The target is the cation transport regulator ChaB from Cyanophyceae.

Target sequence: MSQSQSSELSPEIKQLPEHAQQMFLAAFNSAKEDGMSEQAALSVGWNSLKDNYEQTNTGEWKLKPEDTNIHNKSVQSGGN

Starting minibinder sequence: SEEEEKELKRTARIILKIAKRLAEIIKKEGDKDKKFIRRLKRFLKRKIKKAAEEFGNPELIEKLAREVWRIFRRALKEIS

Every structure described here is a computed model of binder and target, and every outcome is a prediction drawn from such models, not a measurement.

## Round 1: Positions 10, 14 and 18

The starting binder receives Arg10→Leu, Ile14→Leu and Ile18→Leu, all in helix 1. Arg10 forms a salt bridge with target Asp34, Ile14 rests against that aspartate, and Ile18 meets target Ala26, Ala27 and Ser30.

In summary, the prediction is a large setback, and the starting design remains the current lead. The variant cannot be placed reliably on the target. Lost charge pairing or altered side-chain branching could be responsible.

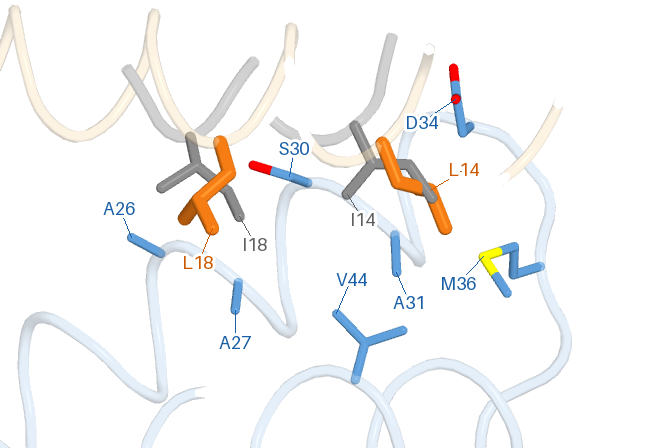
Ile14→Leu and Ile18→Leu near target Ala26, Ala27, Ser30 and Asp34, with old side chains gray, new ones orange and target residues blue. Throughout, dashed lines are the polar contacts of just the one model drawn; the text counts only contacts that most of the models share.

## Round 2: Positions 25 and 45

Ile25→Leu changes a helix 1 residue lying against target Gln22, and Lys45→Arg a helix 2 residue lying against target Val75.

Following these edits, predicted binding is enhanced, and both are carried forward. Leu25 keeps the Gln22 contact. Arg45 forms a salt bridge with target Glu66 and spreads across target Ile70, Val75 and Gln76, although binder Arg46 loses its bridge to target Asp67. The broader hold on this target loop plausibly helps, but neither edit is tested alone.

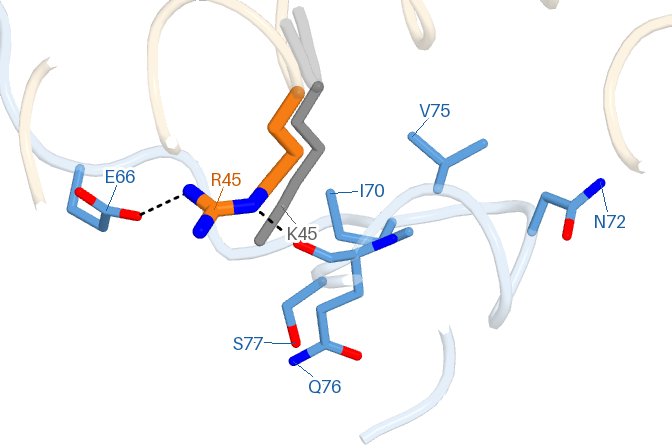
Lys45→Arg beside target Glu66, Ile70, Val75 and Gln76.

## Round 3: Position 43

Phe43→Met replaces a helix 2 ring that contacts target Met23, Ser48 and Asn52.

The edit is flagged as a predicted affinity gain and joins the current lead. Met43 retains only the Met23 contact, and the binder shifts. Its Ile14 reaches target Met36, Phe36 reaches target Met23 and Arg38 pairs with target Glu66, while Ile18 and Arg42 give up some contacts. A flexible, still hydrophobic side chain may let the helices settle better than a rigid ring does.

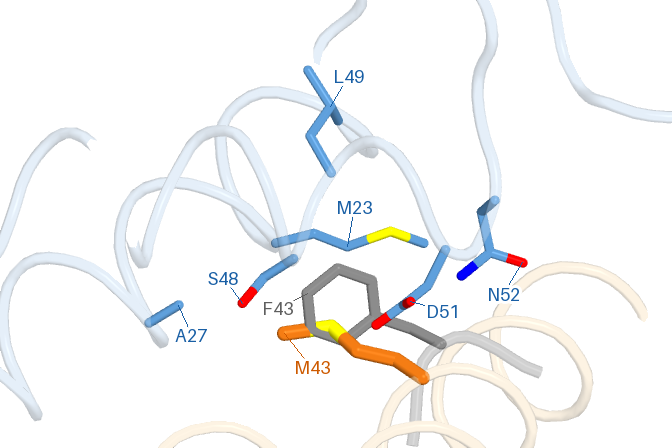
Phe43→Met among target Met23, Ser48 and Asn52.

## Round 4: Positions 17, 42 and 47

The edits are Lys17→Arg, Arg42→Ser and Lys47→Arg. On helix 1, Lys17 lies along target Ser30 and Glu33 and pairs with Asp34. On helix 2, Arg42 hydrogen-bonds to the backbone of target Asp51, and Lys47 to target Ser48.

Relative to the current lead, the modelled association is much weaker, and the edits are dropped. Arg17 preserves the Asp34 bridge, but Ser42 only grazes target Asn52, and Arg47 turns to Asp51 as the binder moves. The lost helix 2 hydrogen bonds are a likely cost.

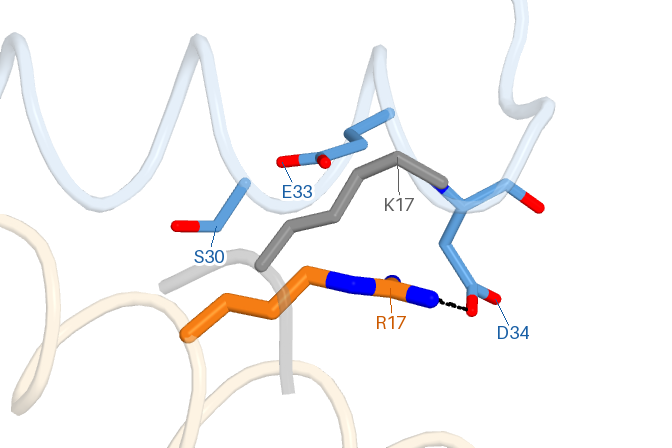
Lys17→Arg beside target Ser30, Glu33 and Asp34.

## Round 5: Positions 10, 22 and 29

Helix 1 takes Arg10→Gln, Leu22→Ser and Glu29→Asp. Arg10 pairs with target Asp34, Leu22 covers target Ala26, and Glu29 just reaches target Gln22.

The set amounts to a predicted setback and is not kept. Gln10 cannot form the salt bridge, Ser22 has no lasting contact, and Asp29 stays marginal. Giving up either the charge pair or the nonpolar cover could explain the decline.

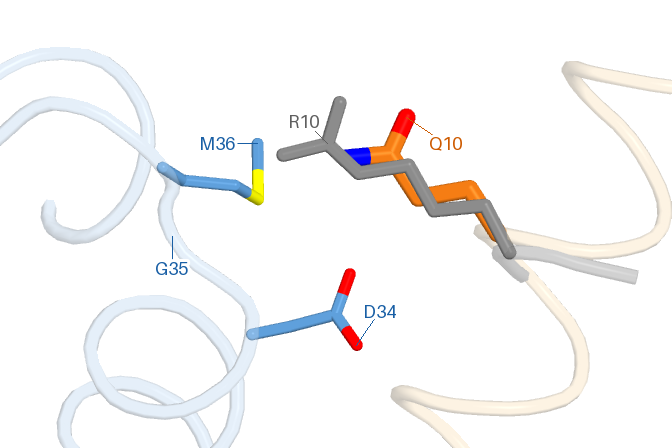
Arg10→Gln near target Asp34, Gly35 and Met36.

## Round 6: Position 46

Arg46→Lys alters a helix 2 residue that leans on target Asp51 and forms a salt bridge with it.

After the edit, computed binding is essentially unaltered, and the current lead keeps arginine. Lys46 still touches Asp51 but lacks the bridge, which suggests that this particular ion pair contributes little.

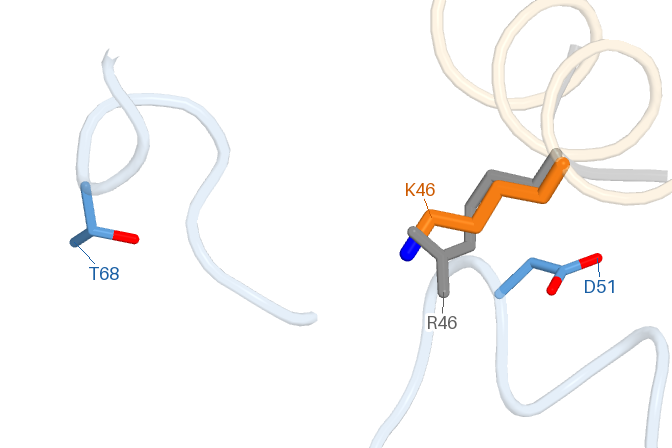
Arg46→Lys with target Asp51 and Thr68.

## Round 7: Positions 13 and 36

Arg13→Tyr replaces a helix 1 salt-bridge partner of target Asp34. Phe36→Met replaces a helix 2 ring seated on target His19 and Met23.

The prediction flags a large affinity loss, and the pair is discarded. No dependable bound arrangement emerges, so the new contacts are unknown. Removing the charge, the ring at position 36 or both may be the cause.

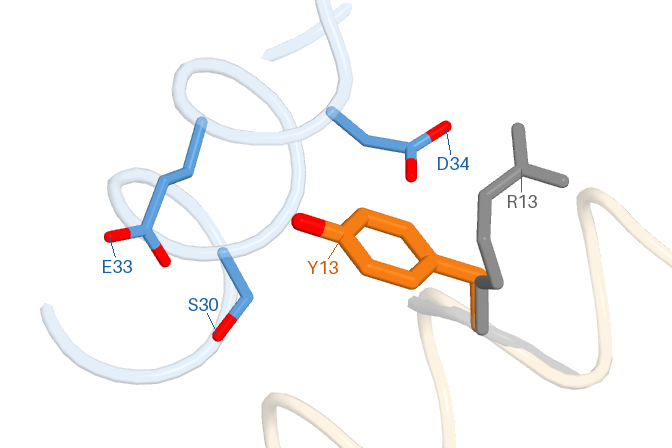
Arg13→Tyr, overlaid on the earlier design's pose, near target Ser30, Glu33 and Asp34.

## Round 8: Positions 39, 47 and 64

This round combines Arg39→Leu, Lys47→Leu and Leu64→Ala. In helix 2, Arg39 hydrogen-bonds to target Asn52 and the backbone of target Lys64, and Lys47 to target Ser48. Binder Leu64, in helix 3, has no regular target partner.

Compared with the current lead, the predicted association weakens, so the variant is set aside. In a shifted pose, Leu39 meets target His19, Met23 and Leu63, Leu47 merely brushes Ser48, and Ala64 stays off the interface. Since Leu39 finds nonpolar partners, the lost Ser48 bond is a reasonable suspect, though Ala64 could affect the binder's own fold.

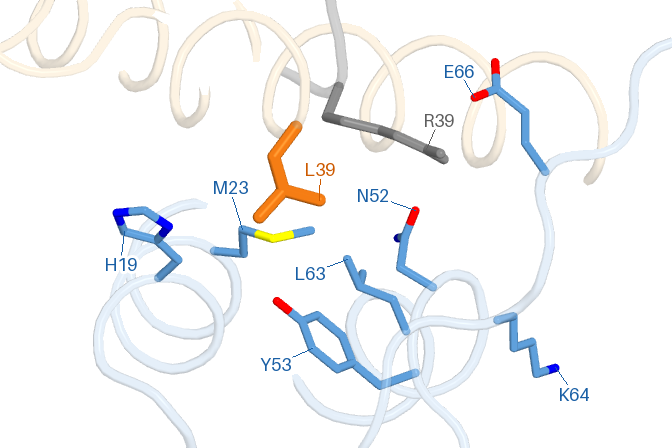
Arg39→Leu among target His19, Met23, Asn52, Leu63 and Lys64.

## Round 9: Positions 18, 31 and 42

The edits are Ile18→Phe, Asp31→Leu and Arg42→Glu. Ile18 sits on target Ala27, the loop residue Asp31 skims target His19, and Arg42 engages target Asn52 and the Asp51 backbone.

The computed result is a severe setback, with no credible placement of the binder, and nothing is retained. Phenylalanine may be too large for the space over Ala27, and glutamate would bring negative charge toward an acidic part of the target.

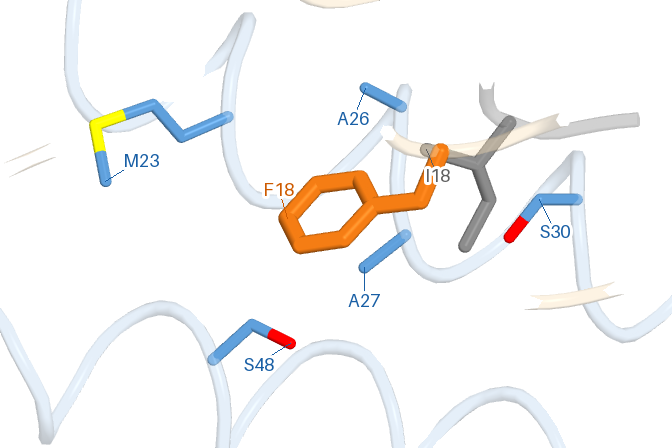
Ile18→Phe near target Met23, Ala26, Ala27 and Ser30.

## Round 10: Positions 38, 42 and 43

Helix 2 receives Arg38→Phe, Arg42→Leu and Met43→Ser. Arg38 pairs with target Glu66, Arg42 bonds to the backbone of target Asp51, and Met43 lies against target Met23.

Following these edits, predicted binding is sharply reduced, and the current lead stands. Phe38 touches Glu66 without a charge to offer, Leu42 hardly reaches the target, and Ser43 still meets Met23. Lost polar bonds and a smaller hydrophobic surface at position 43 may both contribute.

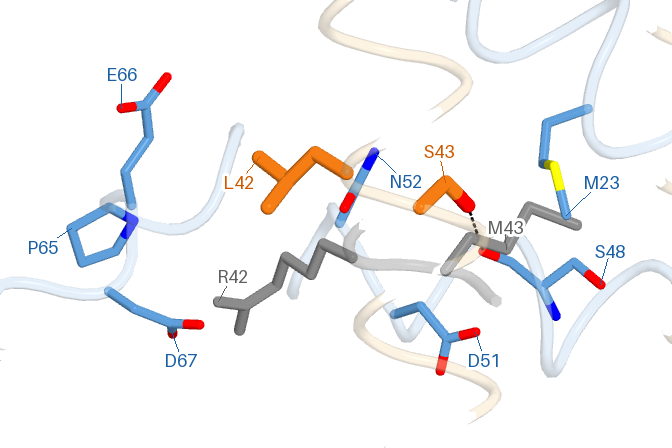
Met43→Ser and Arg42→Leu near target Met23, Asp51, Asn52 and Glu66.

## Round 11: Positions 29, 36 and 49

Glu29→Tyr, Phe36→Trp and Lys49→Arg come together. Glu29 lightly touches target Gln22, Phe36 spans target His19 and Met23, and Lys49 in helix 2 has no stable partner at this stage.

The set is flagged for a large predicted loss of affinity and is left behind. Tyr29 gains a hydrogen bond to target Glu18, Trp36 keeps His19 but loses Met23, and Arg49 remains unengaged. The bulkier ring may fit poorly, but these contacts do not explain so large a decline.

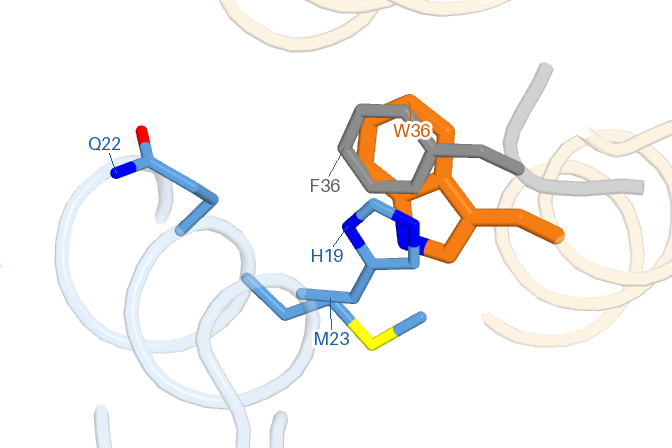
Phe36→Trp beside target His19, Gln22 and Met23.

## Round 12: Positions 21 and 47

The edits are Arg21→His and Lys47→Thr. Arg21, in helix 1, stretches over target Ala26 and Asn29, hydrogen-bonds to Ser30 and forms a salt bridge with Glu33. Lys47 bonds to target Ser48.

Against the current lead, the modelled association is far weaker, and neither edit is kept. The binder shifts, His21 holds Glu33 by a hydrogen bond in place of the bridge, and Thr47 loses Ser48. Both replacements probably lack the reach and charge of the originals.

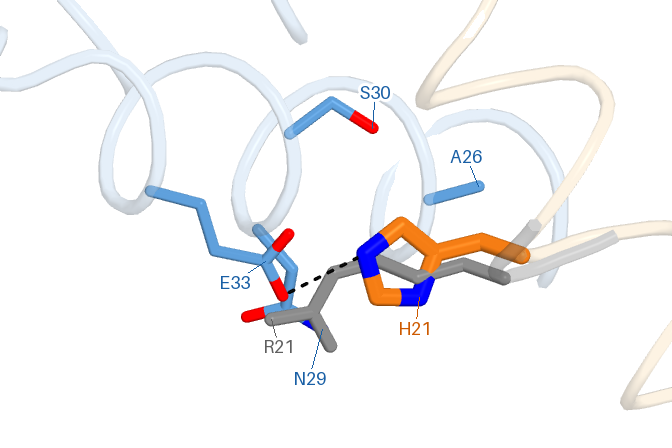
Arg21→His with target Ala26, Asn29, Ser30 and Glu33.

## Round 13: Position 25

Leu25→Thr changes the helix 1 residue resting on target Gln22.

In sum, this is a predicted setback, and leucine stays. Thr25 still touches Gln22, while elsewhere binder Lys50 loses its salt bridge to target Asp51. Threonine is smaller, more polar and less suited to a helix, so it may support this contact less well.

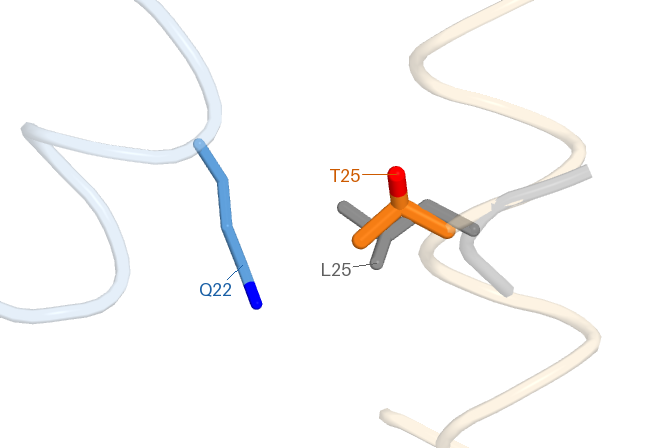
Leu25→Thr beside target Gln22.

## Round 14: Positions 14 and 22

Helix 1 takes Ile14→Tyr and Leu22→Met. Ile14 nestles among target Ala31, Asp34 and Met36, and Leu22 lies over target Ala26.

With these edits, expected binding is greatly reduced, and both are rejected. The model yields no trustworthy complex. Tyrosine may overfill the space that isoleucine occupies, although Met22 cannot be cleared of a role.

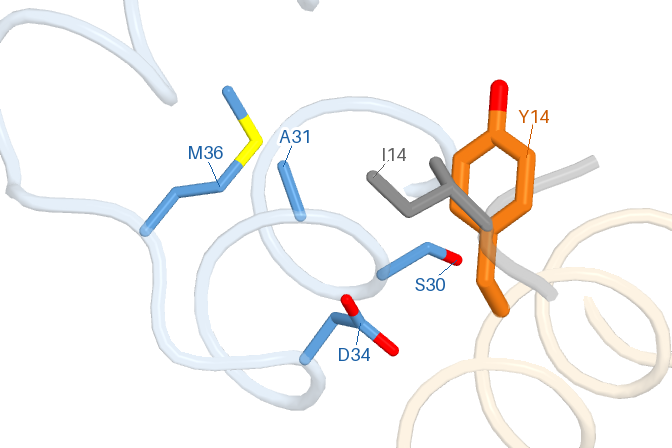
Ile14→Tyr, overlaid on the earlier design's pose, near target Ala31, Asp34 and Met36.

## Round 15: Positions 16, 21 and 47

The edits are Leu16→Val, Arg21→His and Lys47→Ile. Leu16 in helix 1 makes no consistent target contact, Arg21 engages target Ser30 and Glu33, and Lys47 bonds to target Ser48.

The computation flags a major affinity loss, leaving the current lead in place. The binder's position is too uncertain to read contacts from. As in round 12, Arg21 and Lys47 disappear together, which suggests that at least one matters.

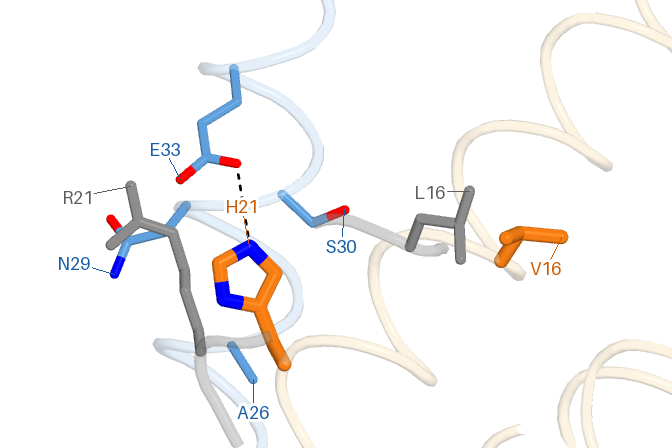
Arg21→His and Leu16→Val, with target Ala26, Asn29, Ser30 and Glu33.

## Round 16: Positions 18, 31 and 36

This round brings Ile18→Val, Asp31→Asn and Phe36→Leu. Ile18 contacts target Ala27, Asp31 lies at the edge of target His19, and Phe36 covers target His19 and Met23.

Relative to the current lead, the predicted association weakens greatly, and the edits are dropped. No well-defined complex results. Although each edit is chemically mild, trimming hydrophobic side chains on both helices may leave the interface underfilled.

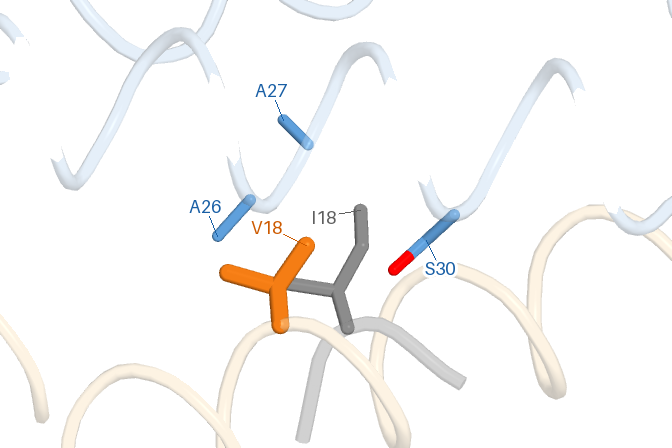
Ile18→Val near target Ala26, Ala27 and Ser30.

## Round 17: Positions 39, 41 and 46

Helix 2 receives Arg39→Leu, Lys41→Arg and Arg46→Lys. Arg39 bonds to target Asn52 and the Lys64 backbone and touches target Leu63. Lys41 has no lasting partner, and Arg46 pairs with target Asp51.

In summary, the prediction is an improvement, and all three edits enter the current lead. Leu39 settles against target Met23, Tyr53 and Leu63. Arg41 hydrogen-bonds to the backbone of target Gly78, and Lys46 to that of Asp51. Binder Arg42 takes over the bonds to Asn52 and Lys64, while binder Phe36 and Leu40 leave Met23.

Leucine plausibly suits this hydrophobic patch, with its neighbours supplying the polar bonds. Yet Arg39→Leu also belongs to the unfavorable set in round 8, and Arg46→Lys alone is neutral in round 6, so no single edit can be credited.

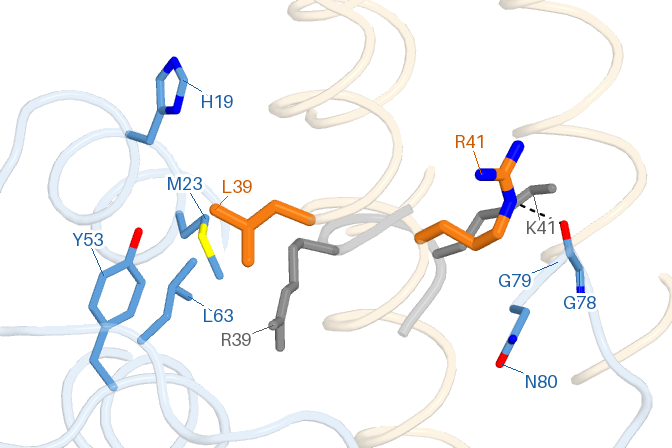
Arg39→Leu and Lys41→Arg with target Met23, Tyr53, Leu63 and Gly78.

## Round 18: Position 36

Phe36→Thr replaces the helix 2 ring that now rests on target His19 and Gln22.

Following the edit, modelled binding is reduced, so phenylalanine is retained. Thr36 reaches only His19, and binder Leu39 loses contact with target Met23 and Tyr53. The ring appears both to supply its own contacts and to help seat the next turn of the helix.

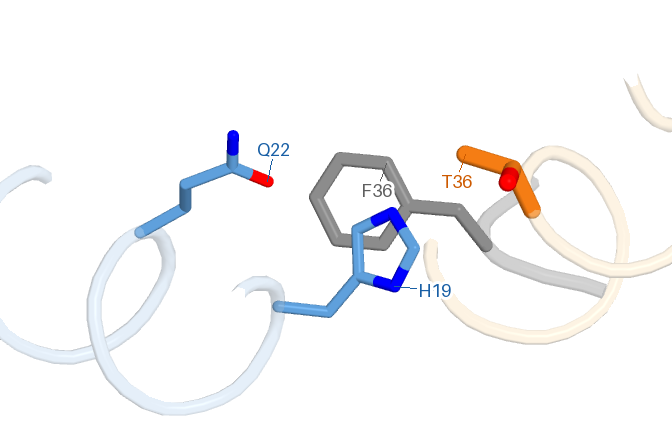
Phe36→Thr beside target His19 and Gln22.

## Round 19: Positions 14, 29 and 45

The edits are Ile14→Met, Glu29→Asp and Arg45→His. Ile14 touches target Ala31 and Asp34, Glu29 hydrogen-bonds to target Gln22 close to the like charge of target Glu18, and Arg45 pairs with target Glu66.

The set is flagged as a predicted affinity loss and is not adopted. Met14 contacts target Ala31 and Val44, Asp29 loses Gln22, and His45 only grazes target Gln76. The shorter side chains at 29 and 45 probably cannot span the distances to their former partners.

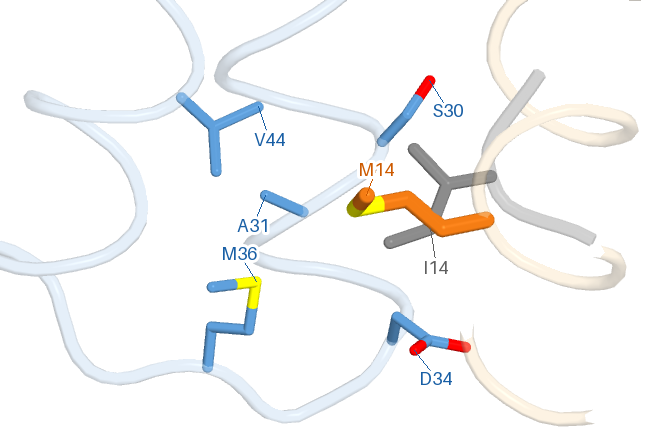
Ile14→Met among target Ala31, Asp34, Met36 and Val44.

## The resulting design

The best design is the one from round 17, predicted to bind far better than the start, with a confidently modelled interface. It carries Ile25→Leu, Arg39→Leu, Lys41→Arg, Phe43→Met, Lys45→Arg and Arg46→Lys.

Final sequence: SEEEEKELKRTARIILKIAKRLAELIKKEGDKDKKFIRLLRRMLRKKIKKAAEEFGNPELIEKLAREVWRIFRRALKEIS

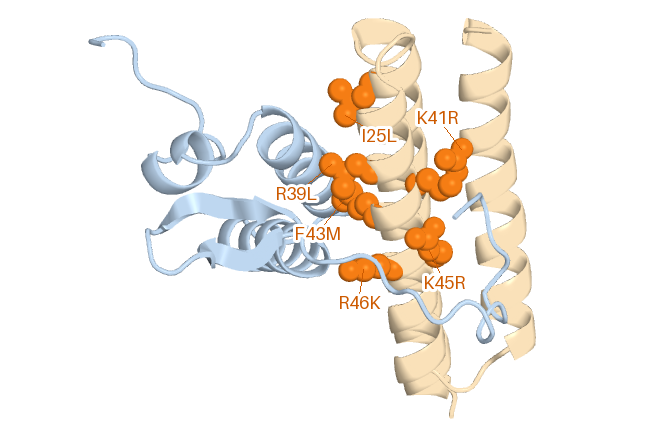
The whole final complex, with the target pale blue, the binder pale orange and side chains that differ from the start as orange spheres.

## What the predictions favor against ChaB

On binder helix 1, the predictions favor long, positive side chains at 10, 13, 17 and 21, facing target Glu33 and Asp34. Between them, isoleucines at 14 and 18 fit against target Ala31 and Ala27. Every variant replacing either fares worse, though always alongside other edits. Position 25 prefers leucine to threonine against target Gln22.

On helix 2, they favor a hydrophobic group around target Met23: phenylalanine at 36 against target His19 and Gln22, methionine in preference to phenylalanine at 43 and, with its companion edits, leucine at 39 toward target Tyr53 and Leu63. Long, basic hydrogen-bond donors surround this group. Binder Arg41 reaches the backbone of target Gly78, Arg42 reaches target Asn52 and Lys64, Arg45 pairs with target Glu66, and Lys47 bonds to target Ser48. Position 46 accepts arginine or lysine.

The clearest edits to avoid, because they are tested alone, are threonine at 25 or 36. Combined edits also argue against resizing the residues at 14, 18 and 36, shortening or neutralizing Arg21 or Arg42, replacing Lys47, and removing the positive charges that face target Asp34.